# Fitting a nanobody to a BrnT family toxin

The site on this BrnT family toxin, from an Acidobacteriota bacterium, mixes aromatic and aliphatic side chains with carboxylates and open stretches of backbone. A binder has to cover the nonpolar surface while compensating the polar groups for the water it displaces.

Target sequence: MEFEWDENKNVANIKNHDGISFEKAVKAFDDDLAIPFEDLEHSDENETRYGLIEMCETSLVFVSFTFRGENCRIISARKASRKMEKIYADND

Starting nanobody (VHH): QVQLQESGGGLVQAGGSLRLSCVASGRSLSGDPVVWFRQAPGKERKFVAAILRRSIFYAESVKGRFTISRDNAKNTVHLQMNSLKPEDTAVYYCHSLRLRYGESYWGKGTQVTVSS

Predicted starting complex, target first:
């Protein structure tokens, strides 16, 4: 499985979301106490979007992604909300 | 050196069940992402299910019918496949990732054939 993304979206994500790059977000897929979500708000009949709450370096991050063929496509990565932080803390 | 070996494939009638196993040797899979893909003849490999340490993801086409699980004691990941359909016919591959080390491993695949 390879990770893919739109580089323009990666550049915008770094600018708009606290310097979080998709490269860094992918590194947190490995193990840790990540918590999965299905992103029903942004899913449609043609594409299921998934979310992962993960510790990325020293920040808790929510990563949105989908699967296309044998690839994992990263859509966005941003600092976790207070609600997400609580979910993550209660799970550990 | 990690080696992955799938087993449990075969011929089954529609509505039937199969349990696939992916066994690793040479290193423990504990905590590593493991992903099942499938490839029908003449098609690209497509995502089926993934298991991370605590997170599980399914393709929409198999959700509710397939269950991925991990047995760390046996260094094995399973794919329980229920309510099988002819469109599930494919070679099923397990794939292990070690993103920290830039490593990836593929099994040789196991054939699943679902007859109507």
């Amino acid at each position: 499985m390879e990770f893919e993304w739109d580089e323009n979206k990666n550049v915008a994500n770094i600018k708009n979301h606290d310097g979080i790059s998709f490269e860094k977000a992918v590194k947190a897929f490995d193990d840790d106490l990540a918590i999965p979500f299905e992103d029903l708000e942004h899913s449609d009949e043609n594409e299921t979007r998934y979310g992962l709450i993960e510790m990325c370096e020293t920040s808790l991050v929510f990563v949105s992604f989908t699967f296309r063929g044998e690839n994992c496509r990263i859509i966005s990565a941003r600092k976790a909300s207070r609600k997400m932080e609580k979910i993550y803390a209660d799970n550990d | 050196q990690v080696q992955l070996q799938e087993s449990g494939g075969g011929l089954v009638q529609a509505g039937g069940s199969l349990r696939l196993s992916c066994v690793a040797s040479g290193r423990s899979l504990s905590g590593d992402p493991v992903v099942w893909f499938r490839q029908a003849p003449g098609k690209e490999r497509k995502f089926v299910a993934a298991i991370l340490r605590r997170s599980i993801f399914y393709a929409e086409s198999v959700k509710g019918r397939f269950t991925i699980s991990r047995d760390n004691a046996k260094n094995t990941v399973h794919l329980q496949m229920n309510s099988l359909k002819p469109e599930d016919t494919a070679v099923y591959y397990c794939h292990s990732l070690r993103l920290r080390y830039g490593e990836s491993y593929w099994g040789k695949g196991t054939q699943v054939t679902v007859s109507s």

All structures and binding outcomes here come from computed models of the complex, and none is measured. Residues are numbered sequentially along each chain, without an antibody numbering scheme.

At the start, the binder's CDR2 loop lies against the target from Asp32 to Pro36 and reaches target Tyr50 and Phe65. CDR3 meets target Met1, Phe3, Phe29 and Asp30, while the framework touches target Met1, Phe67 and Glu70.

## 1. Positions 52, 55 and 99

With valine in place of Leu52, methionine in place of Ser55 and proline in place of Leu99, the nanobody is predicted to bind more weakly than the starting design.

Originally, Ser55 in CDR2 hydrogen-bonds to the backbone of target Ala34, Leu99 in CDR3 rests on target Phe3, Phe29 and Asp30, and binder Leu52 only grazes the surface. Methionine lacks serine's hydroxyl, which may matter, but the candidate has no reliable pose and the three effects cannot be separated. The starting design remains the current lead.

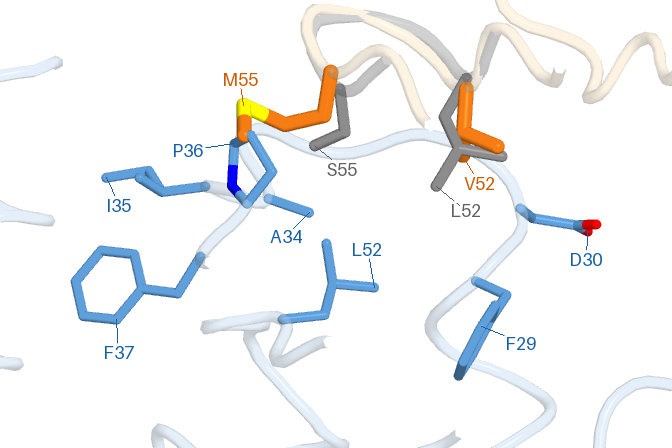
Methionine in place of Ser55 and valine in place of Leu52, laid onto the earlier pose, with old side chains gray, new ones orange and target residues, including Phe29, Ala34 and Pro36, blue. Throughout, dashed lines are the polar contacts of just the one model drawn; some don't hold up in repeat predictions, and the text doesn't count them.

## 2. Positions 31 and 99

For arginine in place of Gly31 and alanine in place of Leu99, the prediction is greatly enhanced binding.

Gly31 in CDR1 has no steady partner, whereas arginine forms a salt bridge with target Asp32. Ala99 gives up leucine's packing against target Phe29 and Asp30, keeps Phe3, and hydrogen-bonds to Asp30 through its backbone. Elsewhere, binder Glu60 no longer sits near the like charge of target Glu38. Both the new charge pair and a closer fit of CDR3 may contribute. This candidate becomes the current lead.

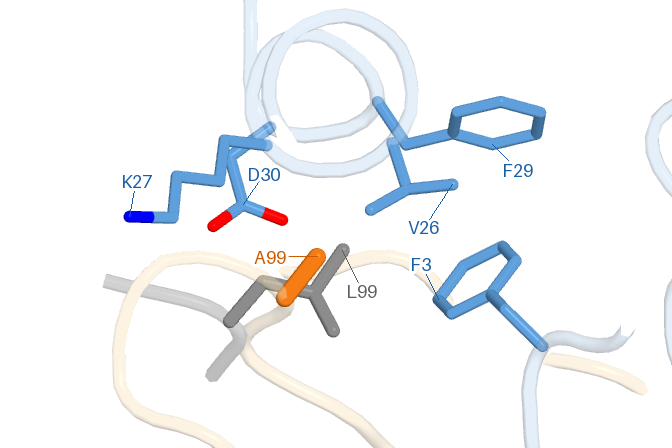
Alanine in place of Leu99, beside target Phe3, Val26, Phe29 and Asp30.

## 3. Positions 57, 98 and 100

In the candidate with leucine in place of Phe57, leucine in place of Arg98 and serine in place of Arg100, the modelled interaction is greatly weakened.

In the current lead, Phe57 of CDR2 nestles among target Pro36, Tyr50, Leu52 and Phe65. In CDR3, Arg100 hydrogen-bonds with target Lys27 and Asp30, and Arg98 brushes Asp30. The changes remove an aromatic ring from a nonpolar patch and two positive charges from an acidic neighbourhood. No dependable pose emerges to show which loss matters.

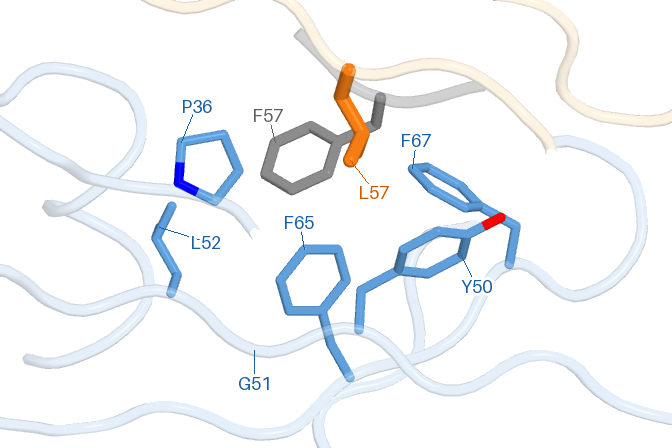
Leucine in place of Phe57, among target Pro36, Tyr50, Leu52 and Phe65.

## 4. Position 98

If leucine in place of Arg98 is tested alone, it is expected to come out far behind the current lead.

The arginine's marginal contact with target Asp30 does not explain so large an effect, and the candidate cannot be placed with confidence. Arg98 may supply longer-range attraction or help to shape CDR3.

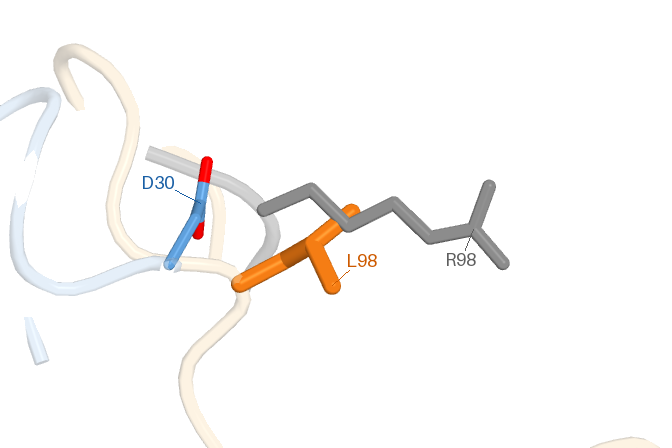
Leucine in place of Arg98, near target Asp30.

## 5. Positions 57 and 98

Should leucine be adopted in place of both Phe57 and Arg98, the target is predicted to be held far more weakly.

Leucine is hydrophobic but lacks the broad ring that lies among target Pro36, Tyr50, Leu52 and Phe65. However, the pose is uncertain and the change at 98 is damaging alone, so the cost of Leu57 remains unknown.

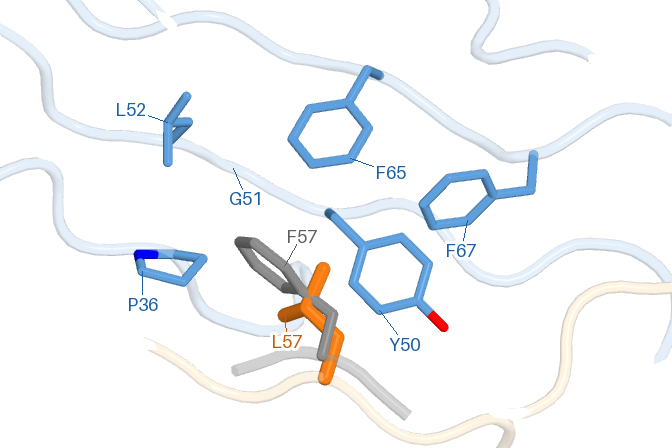
Leucine in place of Phe57, with target Pro36, Tyr50, Phe65 and Phe67.

## 6. Positions 57, 97 and 98

With leucine in place of Phe57, methionine in place of Leu97 and leucine in place of Arg98, the modelled interface is plausibly much less stable.

Leu97 in CDR3 covers target Met1 and Phe3, a nonpolar role that methionine could in principle fill. Whatever its own effect, it does not rescue the two accompanying changes, and no convincing complex results.

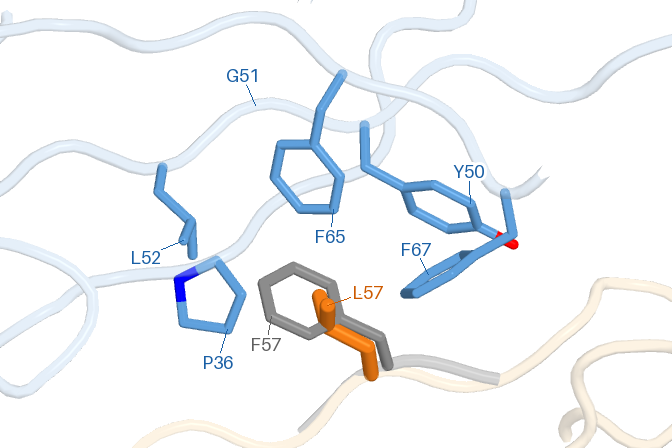
Leucine in place of Phe57, near target Tyr50, Gly51, Leu52 and Phe65.

## 7. Position 52

With phenylalanine in place of Leu52, the nanobody is predicted to bind far more weakly.

In the current lead, this CDR2 leucine lies against Phe29 and Leu52 of the target. Phenylalanine is also nonpolar, so the difficulty is probably the shape of its larger, rigid ring, although there is no trustworthy pose to confirm this.

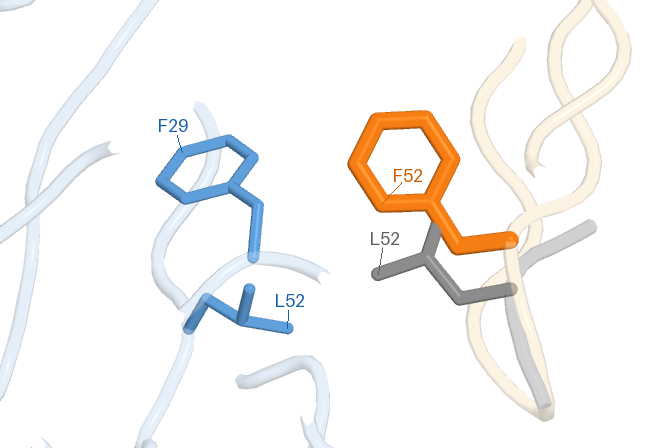
Phenylalanine in place of binder Leu52, beside target Phe29 and Leu52.

## 8. Positions 57, 99 and 101

For tyrosine in place of Phe57, glutamine in place of Ala99 and glutamate in place of Tyr101, the prediction is sharply reduced binding.

The first two changes bring polar groups to positions that face nonpolar surface, around target Phe65 and Phe3 respectively. Binder Tyr101 has no steady contact, but glutamate adds negative charge to a loop facing target Asp30. Any of these could be harmful, and the binding geometry is unresolved.

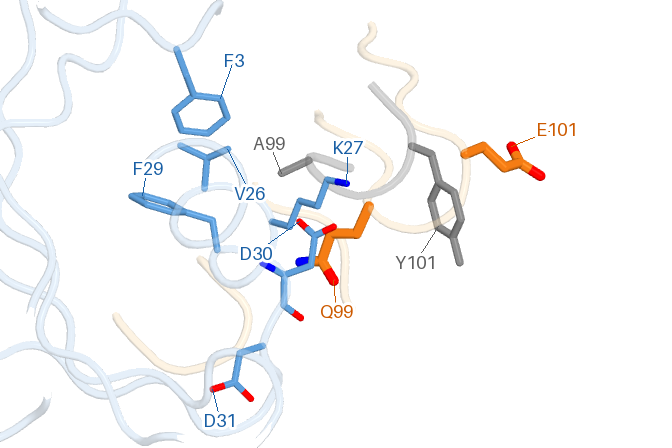
Glutamine in place of Ala99 and glutamate in place of Tyr101, laid onto the earlier pose near target Phe3, Lys27, Asp30 and Asp31.

## 9. Positions 52, 97 and 99

In the candidate with threonine in place of Leu52, phenylalanine in place of Leu97 and threonine in place of Ala99, the computed interaction is greatly weakened.

The shorter, more polar Thr52 loses contact with target Phe29 and Leu52. Phe97 still covers target Met1 and Phe3, and Thr99 adds hydrogen bonds to target Asp30 and the Val26 backbone. Such bonds largely replace bonds to water, so they may be poor compensation for lost nonpolar packing.

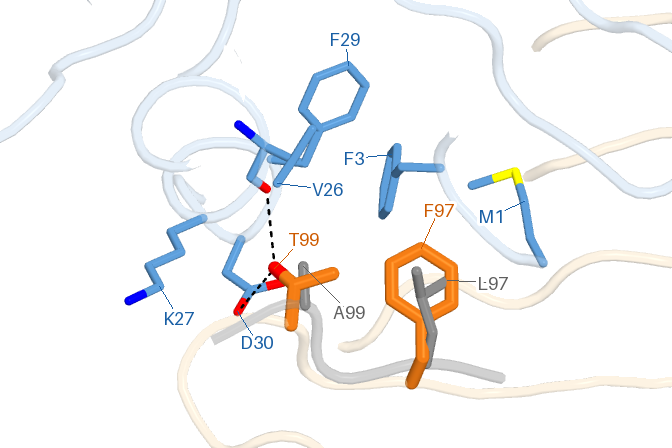
Threonine in place of Ala99 and phenylalanine in place of Leu97, with target Met1, Phe3, Val26 and Asp30.

## 10. Position 97

If isoleucine in place of Leu97 is tested, it is expected to come out behind the current lead.

Isoleucine keeps target Phe3 but loses Met1, suggesting that a branch next to the backbone makes it harder to span both. Binder Glu60 also returns to the vicinity of target Glu38, a possible source of repulsion.

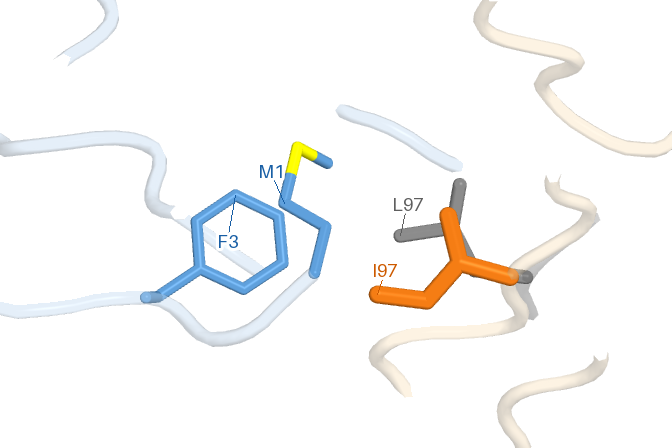
Isoleucine in place of Leu97, beside target Met1 and Phe3.

## 11. Position 33

Should isoleucine be adopted in place of Pro33, the target is predicted to be held more tightly.

Pro33 in CDR1 only skims target Phe29 and Asp30. Isoleucine settles against Phe29, probably burying more nonpolar surface. In addition, binder Arg45 gains a salt bridge with target Glu70 while losing their backbone hydrogen bond, and Ala99 reaches target Val26. This candidate becomes the current lead.

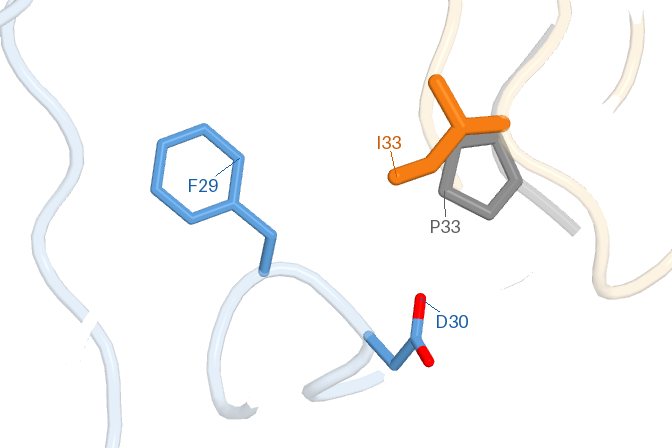
Isoleucine in place of Pro33, beside target Phe29 and Asp30.

## 12. Positions 97, 99 and 100

With methionine in place of Leu97, proline in place of Ala99 and serine in place of Arg100, the modelled interface is plausibly more stable.

Met97 preserves contact with target Met1 and Phe3. Pro99 stays on target Phe3 and Val26 but, having no amide hydrogen, gives up the backbone bond to Asp30. Ser100 loses arginine's contact with target Lys27, keeps the backbone bond to Asp30 and adds one through its hydroxyl. Binder Arg45 also recovers its backbone bond with target Glu70.

Proline may stiffen the loop while serine secures the aspartate, though no change is isolated. All three appear in earlier losing combinations, which shows how little a combination says about each member. They are carried forward together in the current lead.

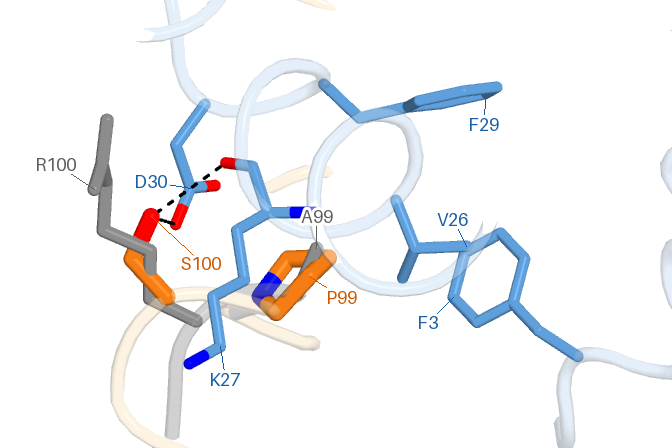
Proline in place of Ala99 and serine in place of Arg100, with target Phe3, Val26, Lys27 and Asp30.

## 13. Positions 54, 55 and 104

With tyrosine in place of Arg54, arginine in place of Ser55 and asparagine in place of Ser104, the nanobody is predicted to bind far more weakly.

Arg54 lies along target Leu33 and Ile35 and hydrogen-bonds to the backbone of Asn91; tyrosine exchanges all this for contact with target Asp32. Arg55 retains target Pro36 but loses serine's bond to Ala34. Asn104 scarcely reaches target Met1, so the CDR2 losses are the likelier cause.

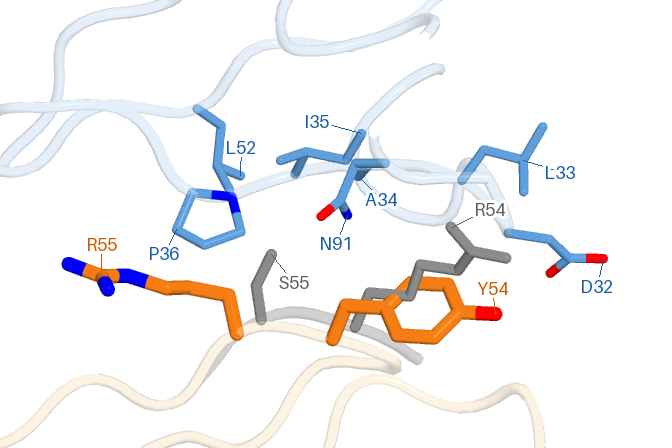
Tyrosine in place of Arg54 and arginine in place of Ser55, with target Asp32 to Pro36 and Asn91.

## 14. Position 57

For tyrosine in place of Phe57 alone, the prediction is greatly reduced binding.

The only addition is a hydroxyl, yet the complex can no longer be modelled reliably. The patch formed by target Pro36, Tyr50, Leu52 and Phe65 may offer that group too little room or no hydrogen-bond partner.

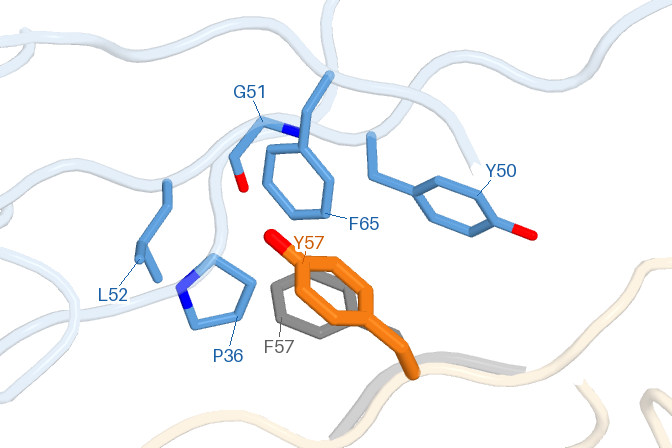
Tyrosine in place of Phe57, laid onto the earlier pose among target Pro36, Tyr50, Leu52 and Phe65.

## 15. Positions 31, 55 and 98

In the candidate with valine in place of Arg31, histidine in place of Ser55 and lysine in place of Arg98, the computed interaction is greatly weakened.

Val31 forfeits the salt bridge with target Asp32. In the current lead Arg98 forms a salt bridge with target Asp30, whereas lysine, despite its equal charge, finds no steady partner. His55 keeps the bond to the backbone of target Ala34. The lost charge pairs are thus a likely explanation, although binder Leu52 and Arg54 also lose some packing.

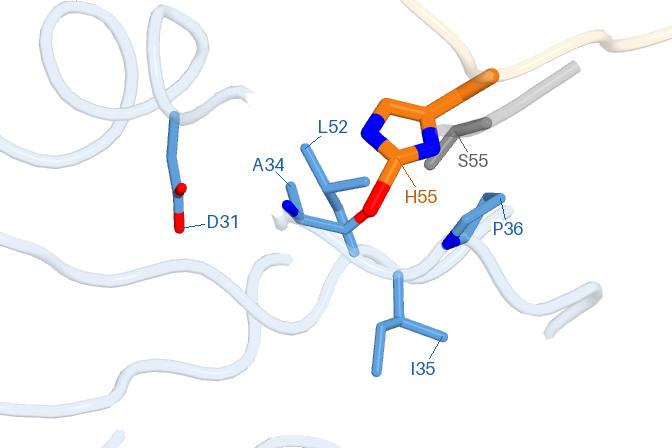
Histidine in place of Ser55, beside target Ala34, Ile35 and Pro36.

## 16. Position 33

If arginine in place of Ile33 is tested, it is expected to come out far behind the current lead.

Arginine trades packing against target Phe29 for a hydrogen bond to its backbone and a salt bridge with target Asp30. Meanwhile binder Arg98 loses its own bridge to that aspartate, and Arg54 its bond to target Asn91. The new charge pair seems merely to displace an existing one, at the price of a nonpolar contact.

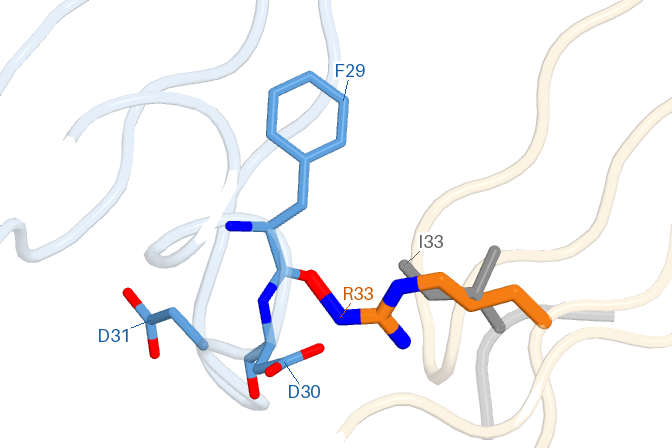
Arginine in place of Ile33, with target Phe29, Asp30 and Asp31.

## 17. Position 101

Should leucine be adopted in place of Tyr101, the target is predicted to be held about equally tightly.

This CDR3 tyrosine only grazes target Asp30, and leucine makes no lasting contact. Neighbouring contacts with Asp30 shift a little, but the position appears peripheral. The change is not carried forward.

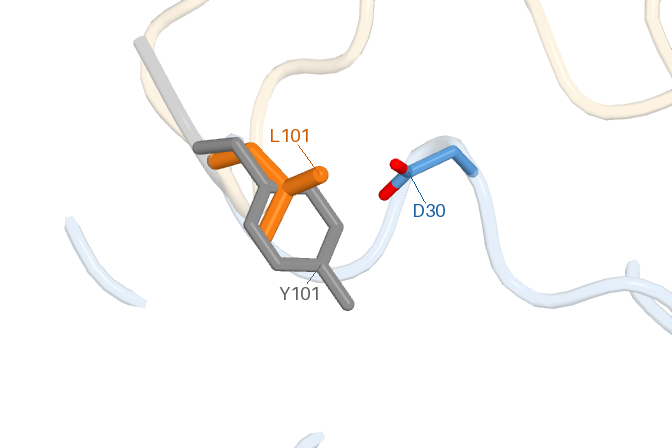
Leucine in place of Tyr101, near target Asp30.

## 18. Positions 31 and 55

With glutamate in place of Arg31 and glycine in place of Ser55, the modelled interface is plausibly less stable.

Charge reversal removes the salt bridge with target Asp32, while glycine loses the hydrogen bond to target Ala34 and most of the contact with Pro36. Target Glu38 gains a salt bridge with binder Lys63 but also comes near binder Glu60. Either change could account for the decline, and the current lead stands.

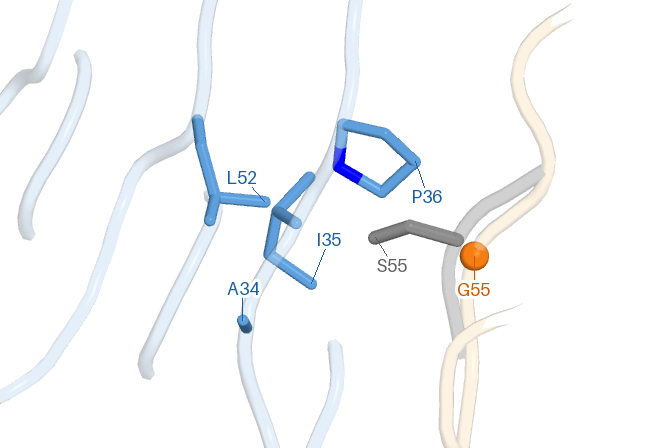
Glycine in place of Ser55, beside target Ala34, Ile35 and Pro36.

## What this target wants from a binder

The best design overall is candidate 12, which has a confidently modelled interface and is predicted to bind far better than the start. It differs from the start by Arg31, Ile33, Met97, Pro99 and Ser100.

Final sequence: QVQLQESGGGLVQAGGSLRLSCVASGRSLSRDIVVWFRQAPGKERKFVAAILRRSIFYAESVKGRFTISRDNAKNTVHLQMNSLKPEDTAVYYCHSMRPSYGESYWGKGTQVTVSS

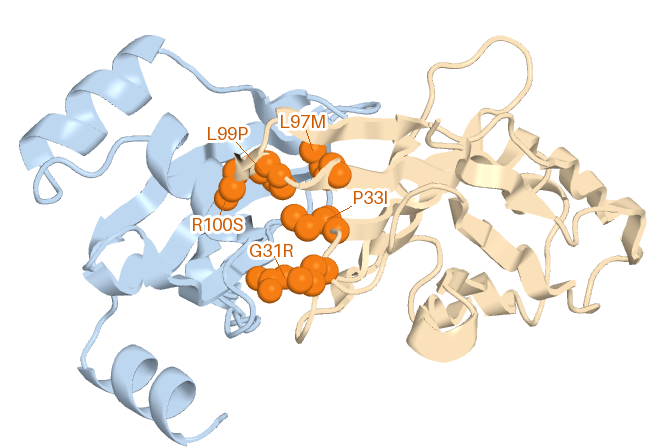
The whole final complex, with the target pale blue, the binder pale orange and the side chains that differ from the start as orange spheres.

The predictions favor closely fitted nonpolar side chains: phenylalanine at 57 among target Pro36, Tyr50, Leu52 and Phe65, leucine at 52 against target Leu52, and isoleucine at 33 on target Phe29. Leucine or methionine at 97 spans target Met1 and Phe3, and the better designs carry a compact alanine or proline at 99.

Around these, they favor a suitable partner for each polar group. Binder Arg31 and Arg53 pair with target Asp32, and binder Arg98 and Ser100 with target Asp30, while Arg54 and Ser55 bond to the target backbone at Asn91 and Ala34. The framework, including Phe37, Arg45 and Phe47, extends the interface to target Met1, Phe67 and Glu70. Position 101 accepts leucine as readily as tyrosine.

On the evidence of single changes, the predictions disfavor a hydroxyl on the ring at 57, phenylalanine at 52, isoleucine at 97, leucine at 98 and arginine at 33. Combined changes also suggest keeping Arg31, Arg54 and Ser55, and avoiding new hydrogen bonds or salt bridges that come at the expense of nonpolar packing.